Nanobody edits against a Bacteroidota DUF5672 domain-containing protein

A phenylalanine on a target loop, surrounded by both CDR and framework side chains of the nanobody, was the landmark of this site on a DUF5672 domain-containing protein from Bacteroidota. None of these binders was made or assayed; structures and outcomes alike were computed.

Target sequence, possibly a single domain: MFFIFGINRKPIGKESRKIYRNGSEVNAIITIYRTYFELFFIPLIPLGKKYSIFIPHSDEYFEQNYFSKMPEDLLEICRDVGRKY

Starting nanobody: QVQLQESGGGLVQAGGSLRLSCTTSGRTFSIRAMSWFRQAPGEEREFVGAILGDLGLTYYADSVKGRFTISRDNAKNTFYLQMNSLKTEDTAVYYCAASKNDYISEGDGEYDYWGQGTQVTVSS

Here is the predicted structure of the unmutated complex.
Amino acid sequence: MFFIFGINRKPIGKESRKIYRNGSEVNAIITIYRTYFELFFIPLIPLGKKYSIFIPHSDEYFEQNYFSKMPEDLLEICRDVGRKY
Amino acid sequence: QVQLQESGGGLVQAGGSLRLSCTTSGRTFSIRAMSWFRQAPGEEREFVGAILGDLGLTYYADSVKGRFTISRDNAKNTFYLQMNSLKTEDTAVYYCAASKNDYISEGDGEYDYWGQGTQVTVSS
């Protein structure tokens, strides 16, 4: 039997915030995703929210991912933004 | 612009253990899923197992389930395949493959990046 399954991230919101980073105030663009377990590309089960954050000033990009970690301070900012979603 | 390099292959006796490494370099933040495949001489490339980047969920072919484990060391940008209770039928060239999509497929056509392979030989 040939299986295809995975997790899809659908953007549900995008917020701009000023944050303090390395002693200066910079703009950050936070994207809120809802994740779904998919089998054969069909979304079956909603799982939860995930975040990414882009900082244009320093060209930094972080996302919530098992293979790479978002810094804890940035993740807390993302979670605050994501409360209303 | 992701490079994958396998290491850790070699000769091992049946019943033994071996750990393969897949070191990633380049734009590694784009990797969303990683799989191990193997190919014995004269056979098609065969799915061994995979790990999804979103949840760290793992999935294994029936032939290796319970004996092989995939893991990741984020600090070293390295994925591992721990192979225990090795059998002669596990003899093959092992490849790591990575995808920009957070999907596991048993087919090799869903993976964007491939390593060169490392030989594992299990003697009886």

Numbering is sequential along each chain, with no antibody scheme. That phenylalanine was target Phe67. Nearby, the binder's CDR3 ran along target Phe3 to Ile7, pairing backbone to backbone, while CDR2 reached target Arg9 and Lys50. Each design edited the best binder so far, called the template, and was compared with it.

1. Changing leucine 52 to tyrosine in CDR2 and aspartate 102 to leucine in CDR3 gave a poorer predicted binder than the template. Leu52 had rested on target Gly6, and Asp102 had paired with the backbone of target Ile7. The variant could not be placed reliably, so the cause stayed unclear.

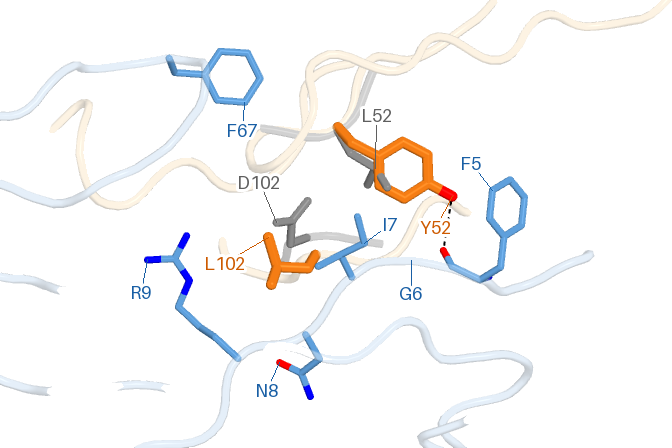
Leucine 52 to tyrosine and aspartate 102 to leucine near target Gly6 and Ile7, with old side chains gray, new ones orange and target residues blue. Only one of the repeated predictions is pictured each time, with dashes for its possible hydrogen bonds; the discussion ignores those that don't recur across predictions.

2. Checked in silico, tyrosine 103 to histidine in CDR3 looked like a wash. Histidine kept the hydrogen bond to target Glu38 and the packing against target Phe5, Gly6 and Phe41, adding Ile4. A smaller polar ring apparently did the same job, and the template kept tyrosine.

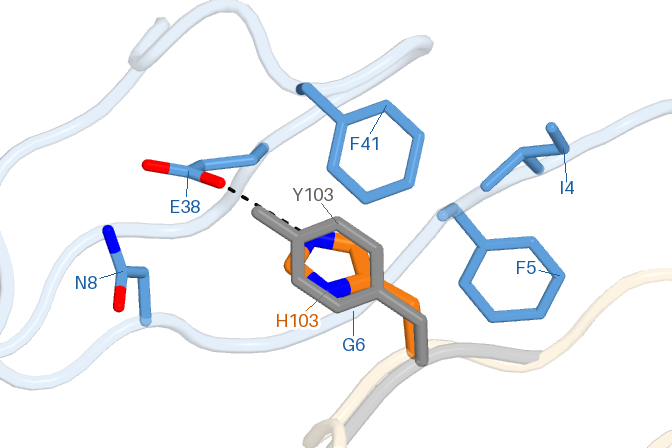
Tyrosine 103 to histidine among target Phe5, Glu38 and Phe41.

3. Predicted affinity for methionine 34 to leucine in CDR1 with glutamate 106 to aspartate in CDR3 was improved. Either residue at 34 only grazed target Phe67. The shorter acid at 106 gave up backbone pairing with target Phe3 but packed against it, keeping another hydrogen bond to its backbone. Binder Phe47 and Ser105 also engaged that residue. A snugger fit there may have helped, though neither edit was isolated. Both entered the template.

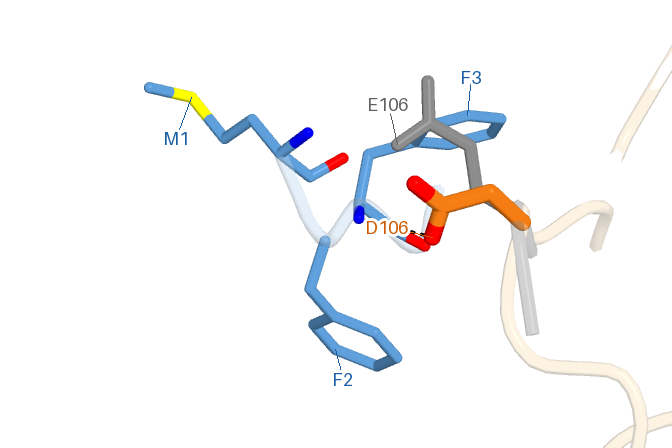
Glutamate 106 to aspartate beside target Met1, Phe2 and Phe3.

4. Relative to the template, glycine 53 to valine in CDR2 with aspartate 108 to glutamate in CDR3 made a better predicted binder. Valine traded glycine's backbone hydrogen bond with target Tyr66 for packing against target Phe67, while some other contacts with that loop lapsed. Position 108 had no lasting contact either way. Covering the aromatic ring was a plausible benefit, but the edits were judged, and carried forward, as a pair.

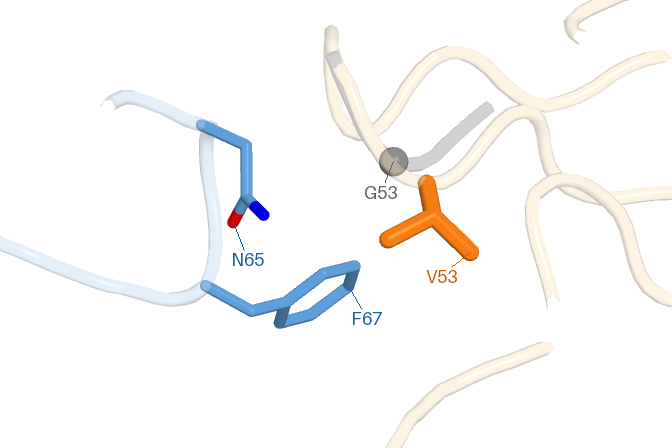
Glycine 53 to valine beside target Asn65 and Phe67.

5. In silico, isoleucine 104 to valine in CDR3 looked like a tie. Valine preserved the backbone pairing and packing with target Phe5 and also touched target Phe3. Both side chains are beta-branched and suit a strand, which probably explained the tolerance. Isoleucine stayed.

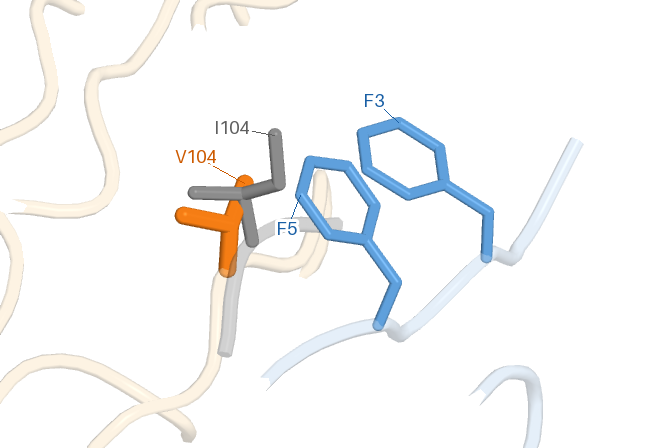
Isoleucine 104 to valine against target Phe3 and Phe5.

6. With arginine 32 to tyrosine in CDR1, computed affinity was compromised. Arginine had formed a salt bridge with target Glu63, despite lying near the positive target Arg9. Tyrosine offered only a hydrogen bond to that glutamate, suggesting that the charge pair was worth more than relief from the repulsion.

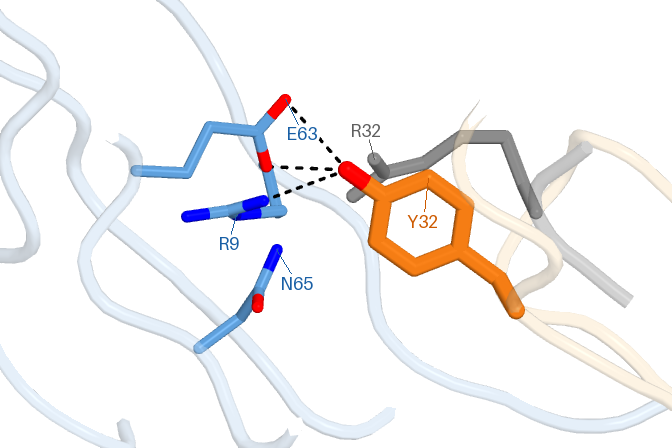
Arginine 32 to tyrosine near target Arg9 and Glu63.

7. Changing aspartate 102 to tryptophan and isoleucine 104 to methionine made a far poorer binder in the prediction. The original CDR3 residues had paired with the backbones of target Ile7 and Phe5. Added bulk and lost beta-branching might have disturbed that pairing, but there was no trustworthy structure to check.

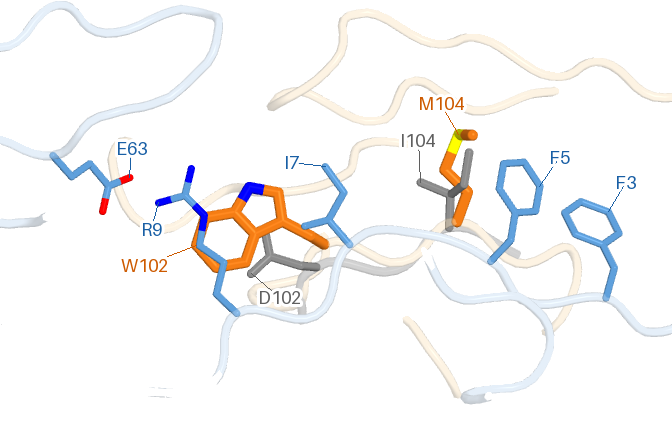
Aspartate 102 to tryptophan and isoleucine 104 to methionine near target Phe5, Ile7 and Arg9.

8. Once modelled, aspartate 54 to phenylalanine in CDR2 looked like an upgrade. Aspartate had touched target Ile7 and Asn65 and formed a salt bridge with target Lys50. The ring gave up that bridge but lay against all three, plus target Arg9 and Thr35, and the backbone bond to target Tyr66 survived. Arginine and lysine have long hydrocarbon stems, which may explain why this charged patch suited an aromatic group. This became the template.

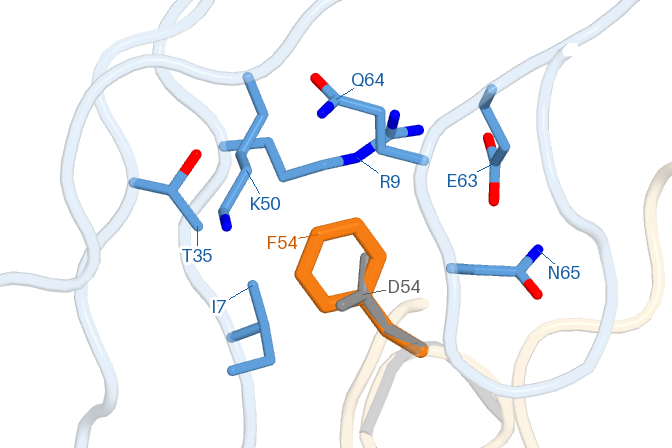
Aspartate 54 to phenylalanine among target Ile7, Arg9, Thr35 and Lys50.

9. Expected affinity for phenylalanine 54 to aspartate with serine 105 to tyrosine was badly compromised. Position 54 recovered its salt bridge with target Lys50 but lost most of its packing. In CDR3, tyrosine leaned on target Phe2 and Phe3, abandoning serine's hydrogen bond to the latter's backbone. Undoing the previous edit probably cost something, while tyrosine's share was unresolved.

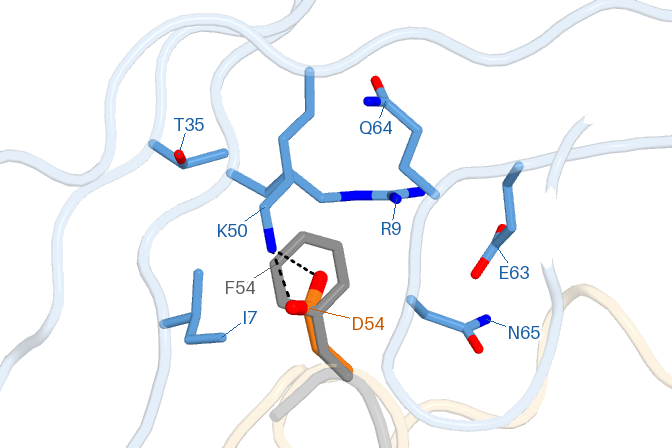
Phenylalanine 54 to aspartate near target Ile7, Arg9 and Lys50.

10. On the current template, isoleucine 104 to valine gave an equivalent predicted binder. Backbone pairing with target Phe5 again held, and valine added target Phe3, although binder Asp106 lost some hold on the target's first residues. Isoleucine's extra carbon seemed dispensable, but the template was unchanged.

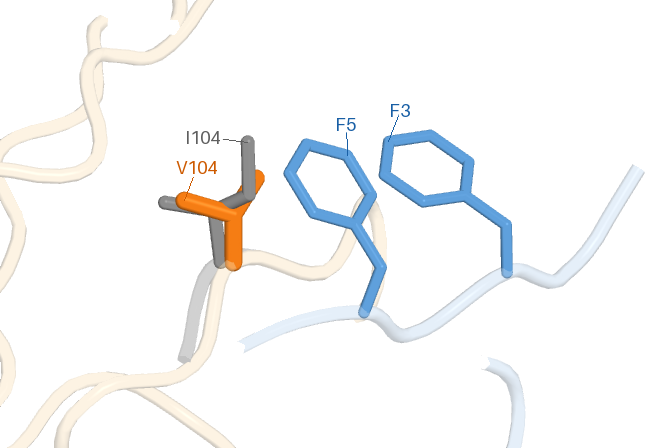
Isoleucine 104 to valine beside target Phe3 and Phe5.

11. Checked computationally, aspartate 102 to tyrosine looked like a major downgrade. In this template, the aspartate formed a salt bridge with target Arg9. Tyrosine kept the backbone pairing with target Ile7 and hydrogen-bonded to target Arg9 and Glu63, but binder Phe54 lost contact with that arginine. Neutral hydrogen bonds apparently could not replace a compact negative charge.

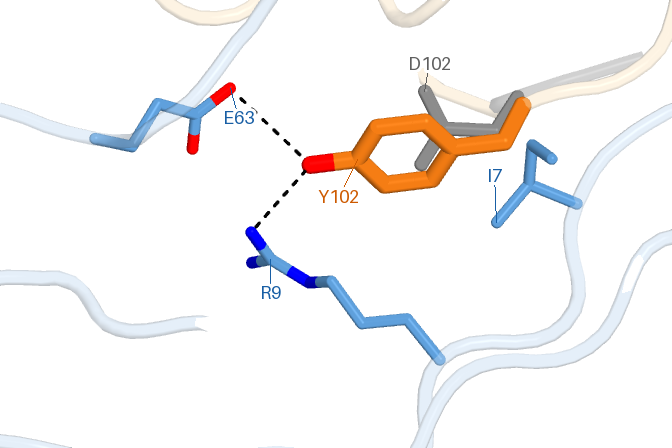
Aspartate 102 to tyrosine near target Ile7, Arg9 and Glu63.

12. For arginine 32 to asparagine in CDR1 with glutamate 110 to aspartate in CDR3, predicted affinity fell sharply. Glu110 had only brushed target Ile4, whereas Arg32 had paired with target Glu63. Losing that salt bridge was the likelier cause, given design 6, but no dependable pose emerged to support this.

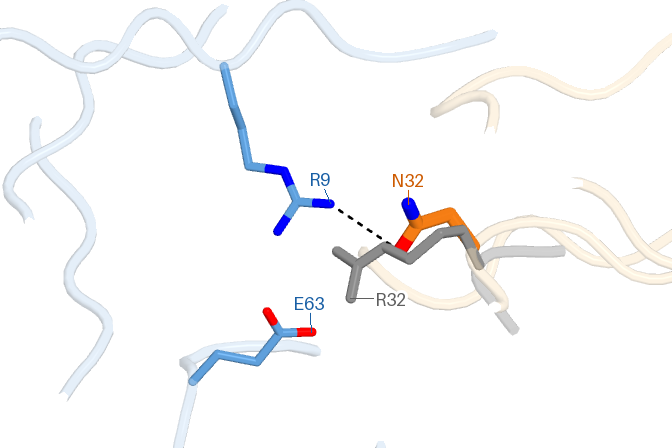
Arginine 32 to asparagine near target Arg9 and Glu63.

13. Against the template, valine 53 to leucine with phenylalanine 54 to aspartate made a much weaker modelled binder. Within CDR2, leucine reached target Tyr66 as well as Phe67. Aspartate formed a salt bridge with target Arg9, but the ring's broad packing and the backbone bond to target Tyr66 disappeared. Removing the ring probably hurt again, although leucine could not be cleared.

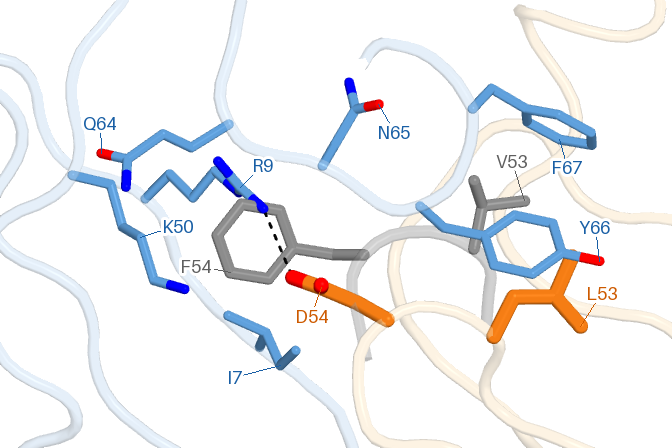
Valine 53 to leucine and phenylalanine 54 to aspartate near target Arg9, Tyr66 and Phe67.

14. In silico, leucine 57 to tyrosine in CDR2 with tyrosine 103 to leucine in CDR3 looked like a steep downgrade. Position 57 still rested on target Phe5, but Leu103 lost both target Phe41 and the hydrogen bond to target Glu38. Histidine had kept those contacts and been tolerated, pointing to a need for a polar ring without excluding harm from position 57.

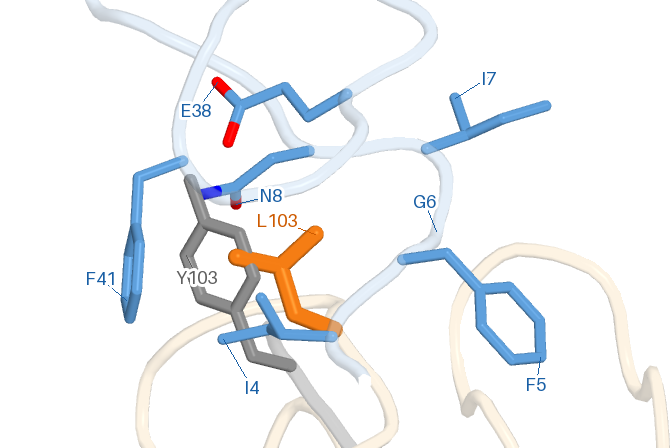
Tyrosine 103 to leucine among target Phe5, Glu38 and Phe41.

15. Computed affinity for tyrosine 59 to glutamine in CDR2 with aspartate 102 to isoleucine was severely compromised. Tyr59 had lain against target Phe3 and Phe5, and Asp102 had paired with target Arg9. Losing either the ring or the charge could have mattered, but the new pose was too uncertain to interpret.

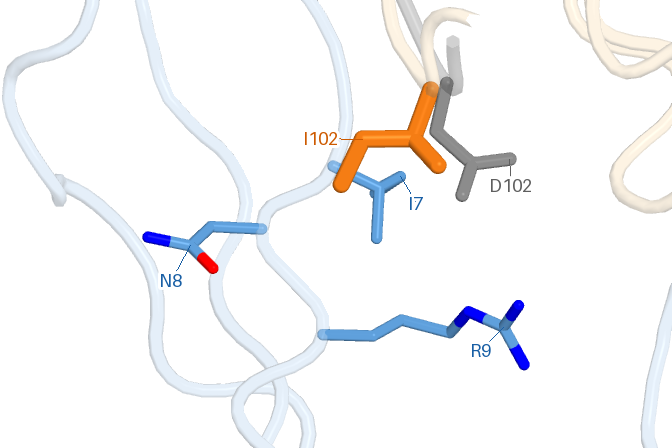
Aspartate 102 to isoleucine, overlaid on the template's pose, near target Ile7, Asn8 and Arg9.

16. Changing tyrosine 59 to alanine and serine 105 to isoleucine produced a far poorer predicted binder. Alanine still met target Phe3 and Phe5, with much less surface to offer. Isoleucine scarcely reached target Phe3, whose backbone lost hydrogen bonds from binder positions 105 and 106. Either edit could have loosened this end of the interface.

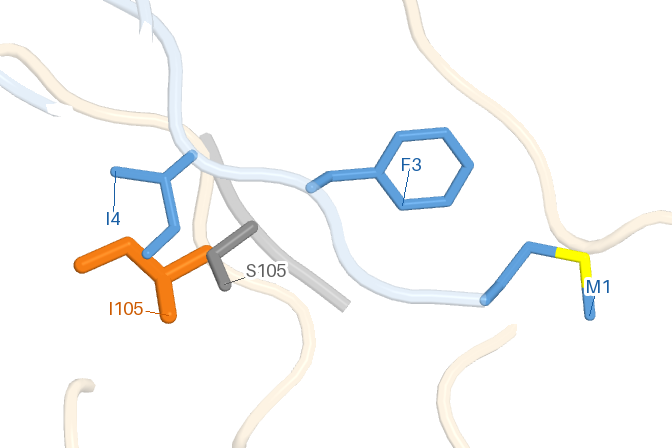
Serine 105 to isoleucine beside target Met1, Phe3 and Ile4.

17. When modelled, leucine 55 to phenylalanine in CDR2 looked like a large downgrade. The new ring kept leucine's contact with target Ile7 and added target Arg9, but neighbouring binder Phe54 lost both of those and target Lys50. The two rings appeared to compete for one patch.

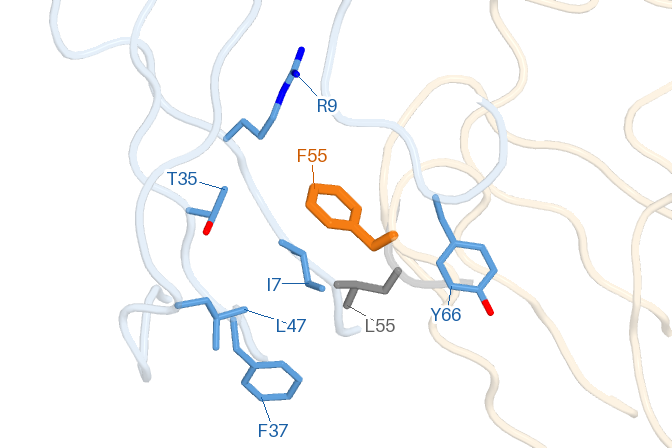
Leucine 55 to phenylalanine near target Ile7, Arg9 and Phe37.

Design 8 was the best overall, carrying Leu34, Val53, Phe54, Asp106 and Glu108. It was predicted to bind far better than the start, with moderate confidence in its modelled interface.

Final nanobody: QVQLQESGGGLVQAGGSLRLSCTTSGRTFSIRALSWFRQAPGEEREFVGAILVFLGLTYYADSVKGRFTISRDNAKNTFYLQMNSLKTEDTAVYYCAASKNDYISDGEGEYDYWGQGTQVTVSS

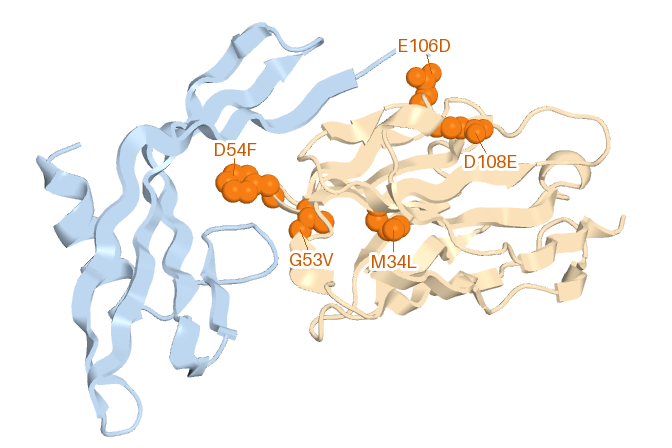
The final complex, with the target pale blue, the binder pale orange and side chains that differ from the start as orange spheres.

The predictions favored a CDR3 that paired with the target's N-terminal strand. That meant aspartate at 102 facing target Arg9, tyrosine or histidine at 103 reaching target Glu38, and isoleucine or valine at 104 over target Phe5. They also favored arginine at binder position 32 for target Glu63, and phenylalanine at 54 across target Ile7, Arg9 and Lys50, with leucine beside it at 55. Paired edits gave less direct support for binder Val53 against target Phe67, and for binder Tyr59, Ser105 and Asp106 around target Phe3. The things to avoid were replacing the charges at 32 or 102 with neutral residues, returning 54 to aspartate, and crowding it with a second ring at 55.